Designing a nanobody against a bacterial phosphohexomutase domain

An arginine stood out at this site, a positive charge on a strand with acidic neighbours. It belonged to our target, a bacterial alpha-D-phosphohexomutase C-terminal domain-containing protein.

The target sequence was: MVKLDRRPSQLLNLLFSKVGAHYYDRIDTPFEGDRKSRENRIRSANPQTLGDLKVIQLDETDGFKFSLEDGGWLLIRFSGTEPIIRVYTETMHQDRVLTILEDGLRIAGLK

The starting nanobody was: DVQLVESGGGLVQPGGSLRLSCAASESIFSGQTMAWYRQGPGEQRELVAVIFRSGGILYADSVKGRFTISRDNAKNMVYLLMSNLRPEDTAVYYCNRSADEPWGQGTQVTVSS

Computed backbone of the complex, before any changes:
Amino acid sequence: MVKLDRRPSQLLNLLFSKVGAHYYDRIDTPFEGDRKSRENRIRSANPQTLGDLKVIQLDETDGFKFSLEDGGWLLIRFSGTEPIIRVYTETMHQDRVLTILEDGLRIAGLK
Amino acid sequence: DVQLVESGGGLVQPGGSLRLSCAASESIFSGQTMAWYRQGPGEQRELVAVIFRSGGILYADSVKGRFTISRDNAKNMVYLLMSNLRPEDTAVYYCNRSADEPWGQGTQVTVSS
């Protein structure tokens, strides 16, 4: 019978390698025009992909949150007090952060 | 307190160039995504360029190909090199980490013949 020995640091490293790194960024941008019209544009965009990642669902509970196939997301959120749109993403693919954010700005009519 | 100091603005002829500088405290600059915004006469502030913590760069369509954003982490500086300037680039330019943060005084760029 072979005894398996694992040190705490090696177990933590194994866990981290299975979860992967998470890459987050955001951009805040002022916008011109009607907020309601922009919200309708985002709501109706129905993108199949963002940053070439498949969109799994859209949650409108607090802004527009698009869940992505890698477990990441794109969030588009309007400021309550200023004409500002906030676009956030988190993804396991560092090389897709820019593309996801650009796609978010595009569906909001800001790119 | 967050401090953002923009400089390098001035009066320039159409087709000219300017380099704007943004000095920020070390805490606000610590690897954060930084952006340049501008506000023309009677207009709302608009996004001009972004340099992301990943190193990625995004430009507004109106300035793409003419403006270059860069940073020097050793000096805690962000720059905006503006080339081939046009009268419509006339504005007060601001740098910021986020549109929610307090704005600096900005630096005036005036493009006129």

Every structure and every shift in binding came from computation, with nothing measured. Residues were numbered sequentially along each chain, not by an antibody scheme.

That arginine, target Arg86, formed a salt bridge with Asp100 in the binder's CDR3 loop. The binder's CDR1 and framework met the target strand running from Tyr24 to Pro30, while CDR2 reached from that strand to a helix bearing Leu98, Leu101 and Leu105. Each round began from the best design so far, the parent sequence.

1. The binder mutation p.Ile57Arg, in CDR2, left predicted affinity about the same. Isoleucine had only grazed target Leu98, and arginine did likewise, so the new charge probably had little to act on. The parent sequence stayed.

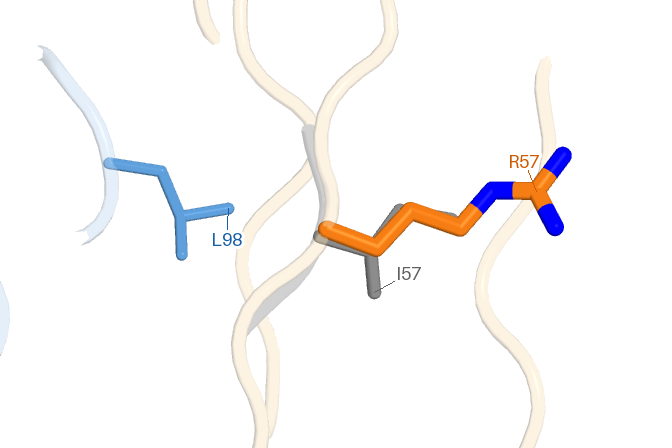
The mutation p.Ile57Arg near target Leu98, with the old side chain gray, the new one orange and the target's residues blue. These views use one predicted model apiece and draw its polar contacts as dashes; the text follows the consensus of the predictions, so the two can differ.

2. Together, p.Tyr59Phe in CDR2 and p.Ala99Lys in CDR3 scored far below the parent sequence. Tyr59 had brushed target Lys111, while Ala99 had rested against target Asp28 and Ile84, with a backbone hydrogen bond to Asp28. The variant could not be placed reliably and was dropped. Lysine may have been too long for that space, but neither mutation was tested alone.

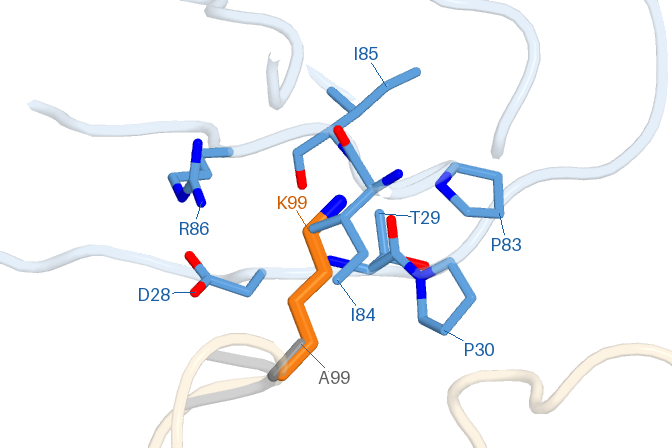
The mutation p.Ala99Lys, overlaid on the parent pose, near target Asp28, Ile84 and Arg86.

3. With p.Asp100Glu in CDR3, predicted affinity rose. Aspartate had paired with target Arg86 but sat near the like charges of Asp28 and Glu82. Glutamate kept the salt bridge and lay against target Ile84, its extra carbon perhaps placing the charge more comfortably. Binder Ala99 gained contact with target Thr29 and Pro30, Phe52 took over from Leu47 and Val50 against target Ile27, and Ser98 lost its hydrogen bond to target Asp28. This became the parent sequence.

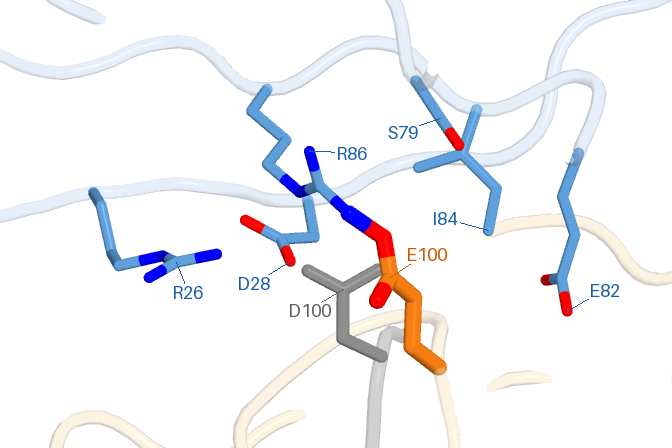
The mutation p.Asp100Glu among target Asp28, Glu82, Ile84 and Arg86.

4. The CDR1 mutation p.Thr33Glu was predicted to bind far worse. Threonine had hydrogen-bonded to target Asp25, and with glutamate no dependable complex emerged. A longer, negative side chain facing an aspartate was the likely trouble, and Thr33 stayed.

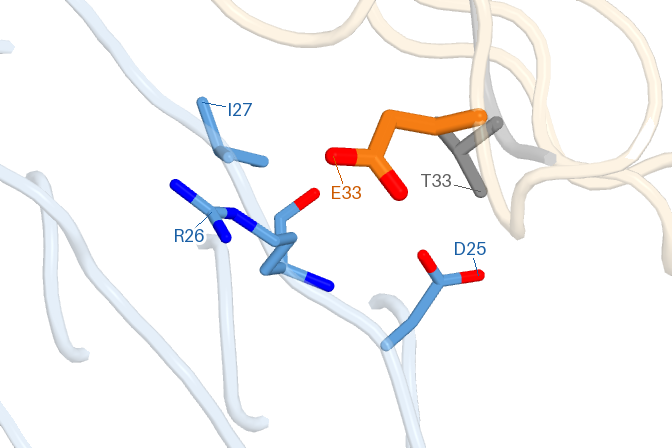
The mutation p.Thr33Glu, overlaid on the parent pose, beside target Asp25, Arg26 and Ile27.

5. Combining p.Thr33Ser with p.Ala99Gly made predicted affinity fall steeply. Thr33 had bonded to target Asp25, and Ala99 had nestled among target Asp28, Thr29, Pro30 and Ile84. The variant had no trustworthy placement and was set aside. Each mutation removed a methyl group, possibly costing packing or rigidity, but their effects could not be separated.

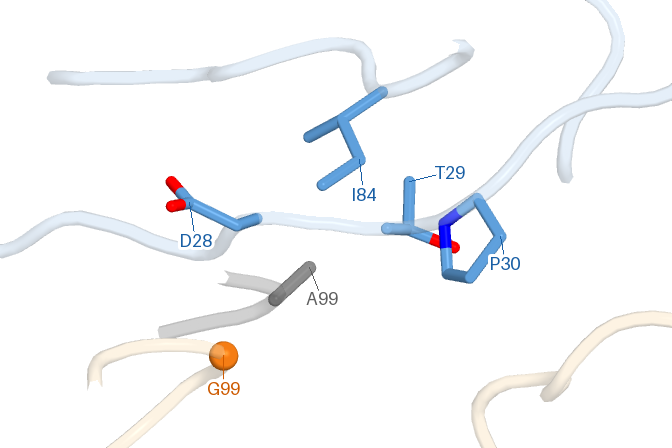
The mutation p.Ala99Gly with target Asp28, Thr29, Pro30 and Ile84.

6. This round tried p.Ile57Arg again, now alongside Glu100, and it scored about level with the parent sequence. Either side chain only skimmed target Leu98. Binder Arg53 gained a hydrogen bond to the backbone of target Tyr24 without evident benefit, and the mutation was not kept.

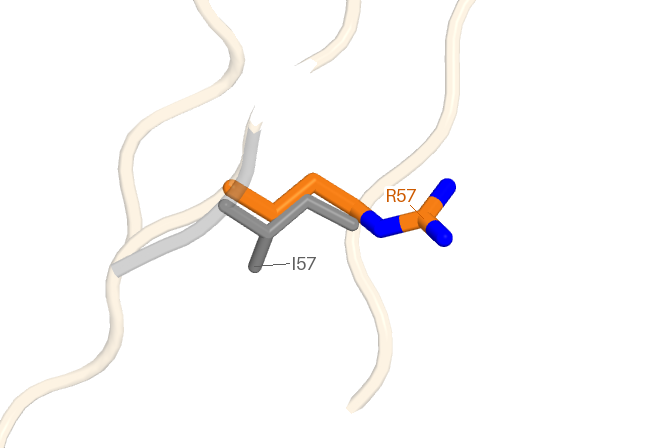
The mutation p.Ile57Arg, with no target residue close enough to draw.

7. The pair p.Thr33Glu and p.Ile57Tyr scored far below the parent sequence. Thr33 had bonded to target Asp25 and Ile57 had hardly reached target Leu98, but the new contacts could not be modelled with confidence. Since p.Thr33Glu alone had caused a similar fall, it was probably enough to explain this one. Neither mutation went forward.

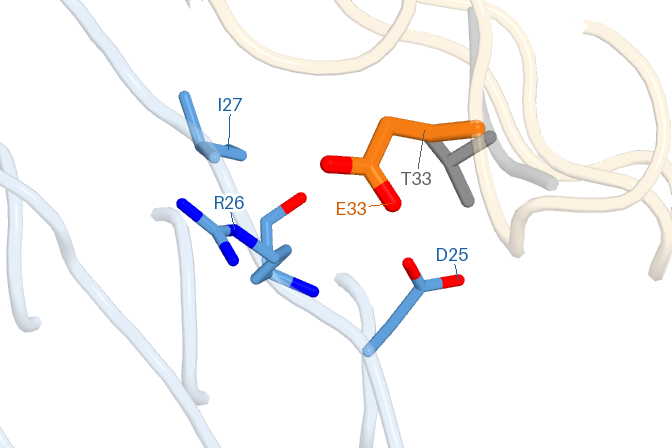
The mutation p.Thr33Glu, overlaid on the parent pose, facing target Asp25, Arg26 and Ile27.

8. With p.Glu100Ala, predicted affinity fell sharply. Glutamate had bridged to target Arg86 and leaned on Ile84, whereas alanine offered no charge and little reach. Either loss may explain why no reliable complex emerged. Glu100 stayed.

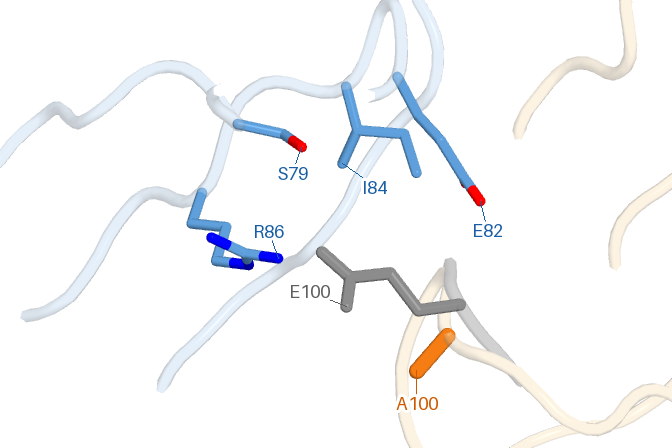
The mutation p.Glu100Ala, overlaid on the parent pose, near target Glu82, Ile84 and Arg86.

9. At the same position, p.Glu100Tyr was predicted to bind far worse and was discarded. Where glutamate had engaged target Ile84 and Arg86, tyrosine left the binder's placement uncertain. An aromatic ring and a hydroxyl apparently could not stand in for a carboxylate.

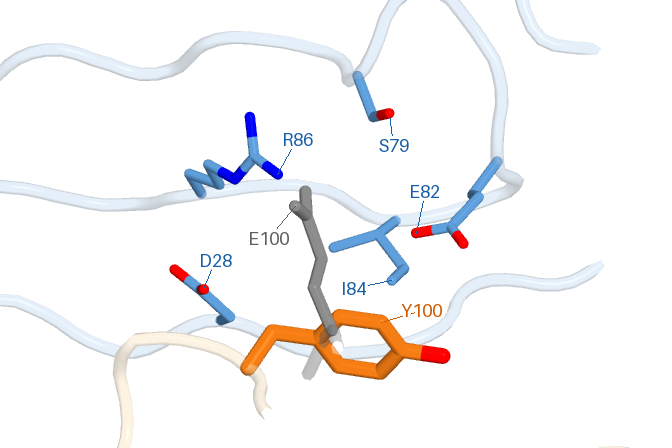
The mutation p.Glu100Tyr among target Asp28, Glu82, Ile84 and Arg86.

10. Next came p.Glu100Met, which scored far below the parent sequence. Methionine preserved the contact with target Ile84 but lost the salt bridge to Arg86. Binder Leu47 also came away from target Thr29, and Ala99 from Ile84. Taken with alanine and tyrosine, this suggested that the position needed a negative charge, and glutamate remained.

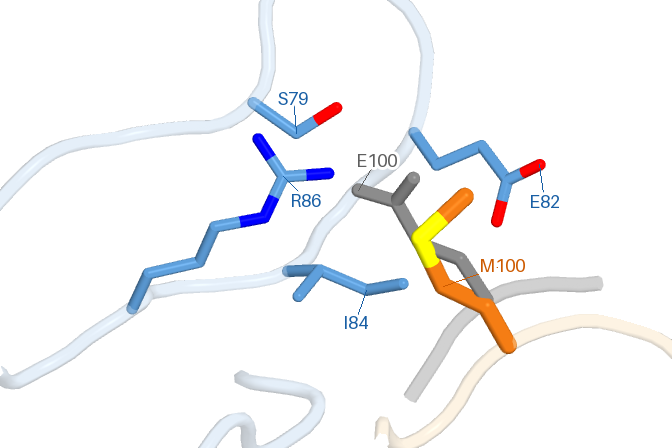
The mutation p.Glu100Met with target Ser79, Glu82, Ile84 and Arg86.

11. In CDR2, p.Phe52Glu with p.Arg53Asn sent predicted affinity far down. Phe52 had lain against target Asp25, Ile27, Leu98 and Leu101, and Arg53 had formed a salt bridge with Asp25. The variant found no convincing fit and was dropped. An acid in a largely hydrophobic patch, the loss of the positive charge, or both could have been responsible.

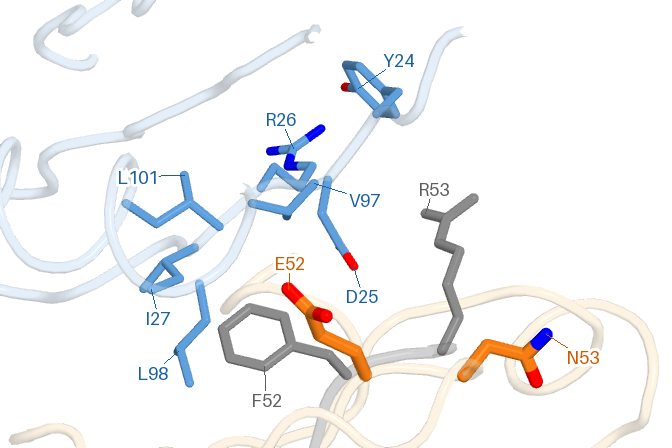
The mutations p.Phe52Glu and p.Arg53Asn, overlaid on the parent pose, near target Asp25, Ile27, Leu98 and Leu101.

12. In the same loop, p.Ser54Asn with p.Ile57Arg scored above the parent sequence. Serine had scarcely reached Gln94 on the target helix, and the larger asparagine settled against it, while position 57 still only grazed target Leu98. Binder Arg53 gained packing against target Tyr24 and a hydrogen bond to its backbone, and Leu58 lost contact with target Leu98 and Lys111. Because p.Ile57Arg alone had been neutral, asparagine was the likelier contributor, though it was never tried by itself. Both mutations were carried forward.

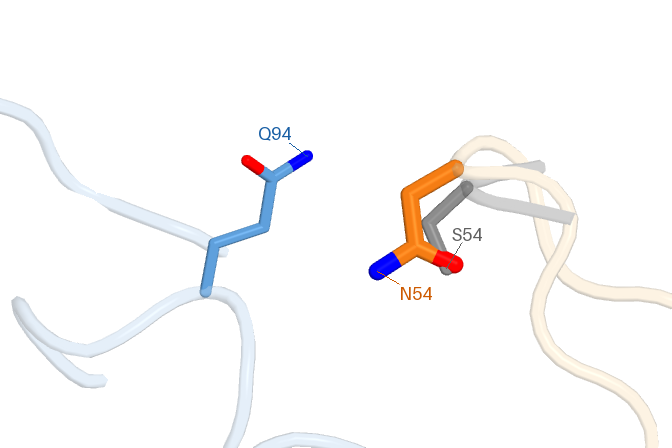
The mutation p.Ser54Asn beside target Gln94.

13. The CDR2 mutation p.Leu58Glu was predicted to bind far worse. Leucine had rested on target Glu102 and Leu105, and glutamate gave no dependable model of the complex. It probably traded hydrophobic contact for repulsion from Glu102. Leu58 stayed.

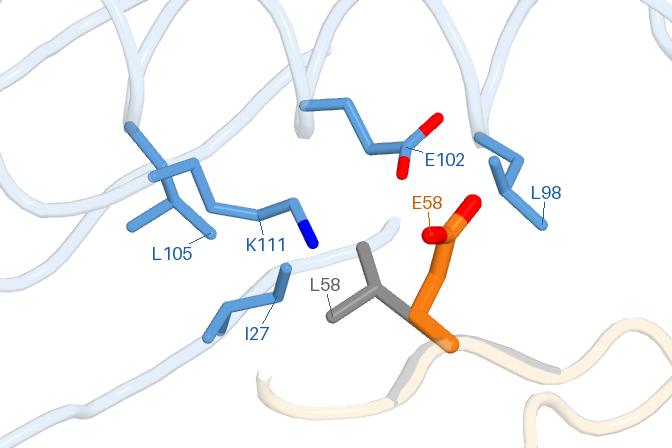
The mutation p.Leu58Glu, overlaid on the parent pose, near target Leu98, Glu102, Leu105 and Lys111.

14. With p.Phe52Leu, predicted affinity rose sharply. Leucine touched the same target residues as phenylalanine, namely Asp25, Ile27, Leu98 and Leu101, so the differences lay around it. Binder Val50, Arg53 and Leu58 gained packing against target Ile27, Asp25 and Leu98 respectively, and a close approach of binder Glu100 to the like-charged target Asp28 disappeared. Arg53 lost its bond to the target's Tyr24 backbone, and Ala99 its contact with target Pro30. The smaller side chain may have let its neighbours settle closer. This became the parent sequence.

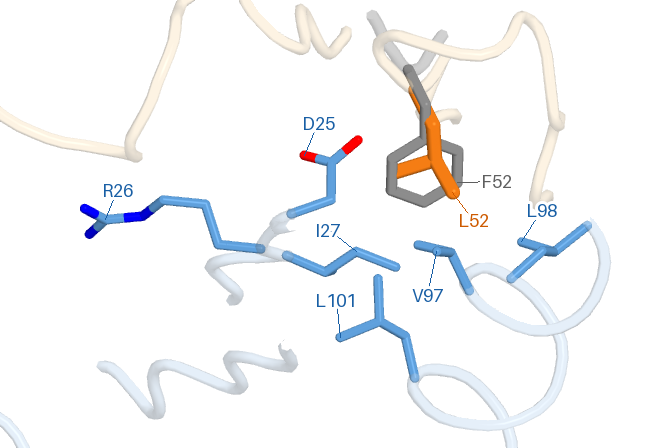
The mutation p.Phe52Leu among target Asp25, Ile27, Leu98 and Leu101.

15. In CDR3, p.Arg97Lys made little difference to predicted affinity. Both side chains were positive and made only glancing contact with target Asp28, which probably explained the tolerance. Arg97 was retained.

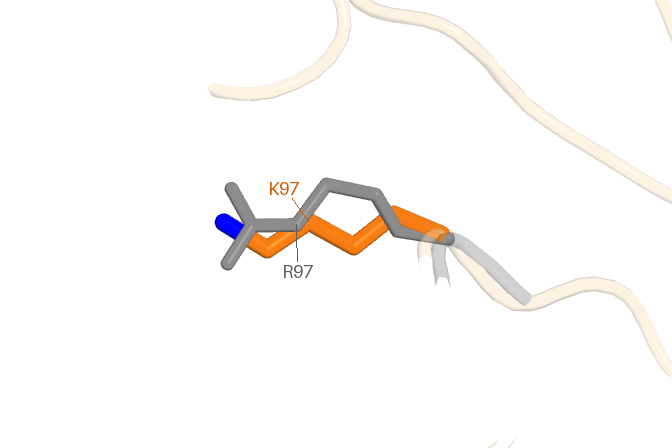
The mutation p.Arg97Lys, with no target residue near enough to show.

16. Next door, p.Ser98Asp scored far below the parent sequence. Serine's backbone had hydrogen-bonded to target Arg86, and the variant could not be positioned reliably. Aspartate may have been repelled by nearby target Asp28 or disturbed the loop, though the backbone contact alone did not explain the fall. Ser98 stayed.

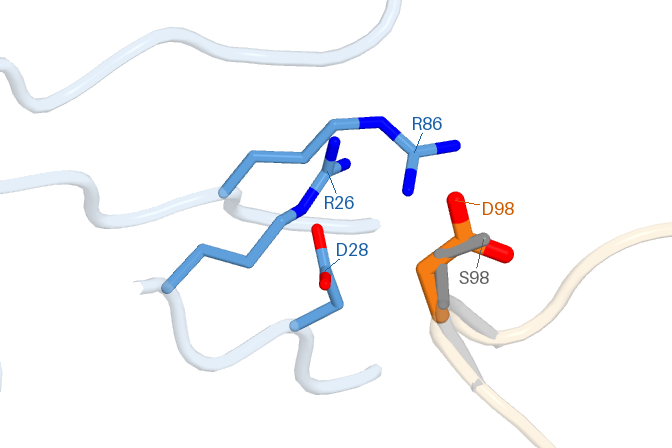
The mutation p.Ser98Asp, overlaid on the parent pose, near target Arg26, Asp28 and Arg86.

17. The mutation p.Leu52Ile was predicted to bind about as well as the parent sequence. Isoleucine kept contact with target Asp25 and Leu98, gave up Ile27 and Leu101, and picked up Val97. The patch seemed to accept either branching pattern at this size, and leucine remained.

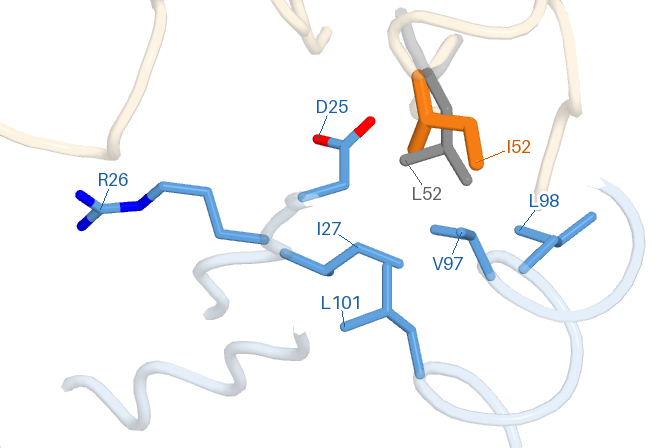
The mutation p.Leu52Ile among target Asp25, Ile27, Val97, Leu98 and Leu101.

18. With p.Arg57Leu, predicted affinity held roughly steady. Leucine, like arginine, merely brushed target Leu98, consistent with a position at the rim of the interface. The parent sequence was unchanged.

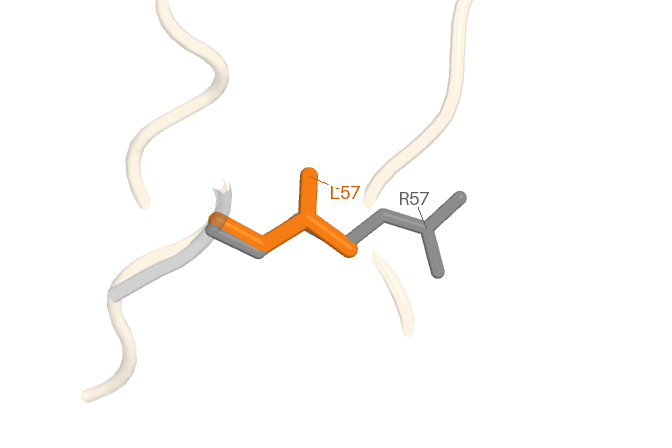
The mutation p.Arg57Leu, with no target residue close enough to appear.

The best design came from round 14. It carried p.Phe52Leu, p.Ser54Asn, p.Ile57Arg and p.Asp100Glu, had a confidently modelled interface, and was predicted to bind far better than the start.

Its sequence was: DVQLVESGGGLVQPGGSLRLSCAASESIFSGQTMAWYRQGPGEQRELVAVILRNGGRLYADSVKGRFTISRDNAKNMVYLLMSNLRPEDTAVYYCNRSAEEPWGQGTQVTVSS

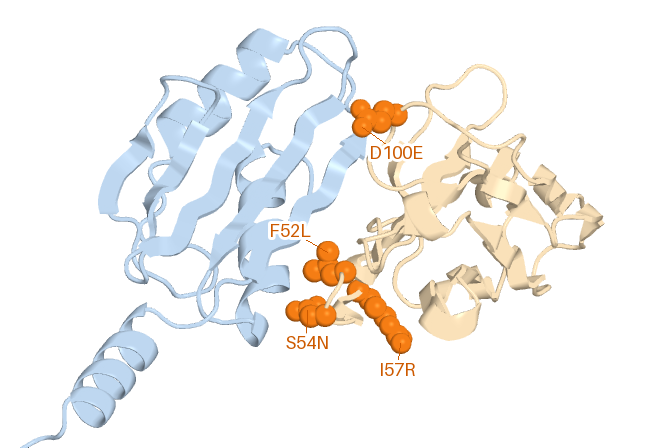
The whole final complex, with the target pale blue, the binder pale orange and the side chains that differ from the start as orange spheres.

So what did this target want from a binder? The predictions favored an acid at binder position 100 facing target Arg86, with glutamate ahead of aspartate. At position 52 they favored a medium-sized aliphatic side chain, leucine or isoleucine, between the target's strand and helix. Asparagine at 54 probably helped, and in the final model it hydrogen-bonded to the backbone of target Gln94.

The favored design also kept Thr33 bonded to target Asp25, Leu58 on the helix and Ser98 beside target Arg86. It retained Arg53 against target Tyr24 and Asp25, and a small Ala99 against Asp28 and Ile84, though those positions were only changed in pairs. Framework contacts, including Tyr37 with target Asp28 and Asp61 with target Lys111, went untested. Position 57 tolerated isoleucine, arginine or leucine, and position 97 either arginine or lysine. The predictions argued against removing the negative charge at 100, and against introducing one at 33, 58, 98 or, less certainly, 52.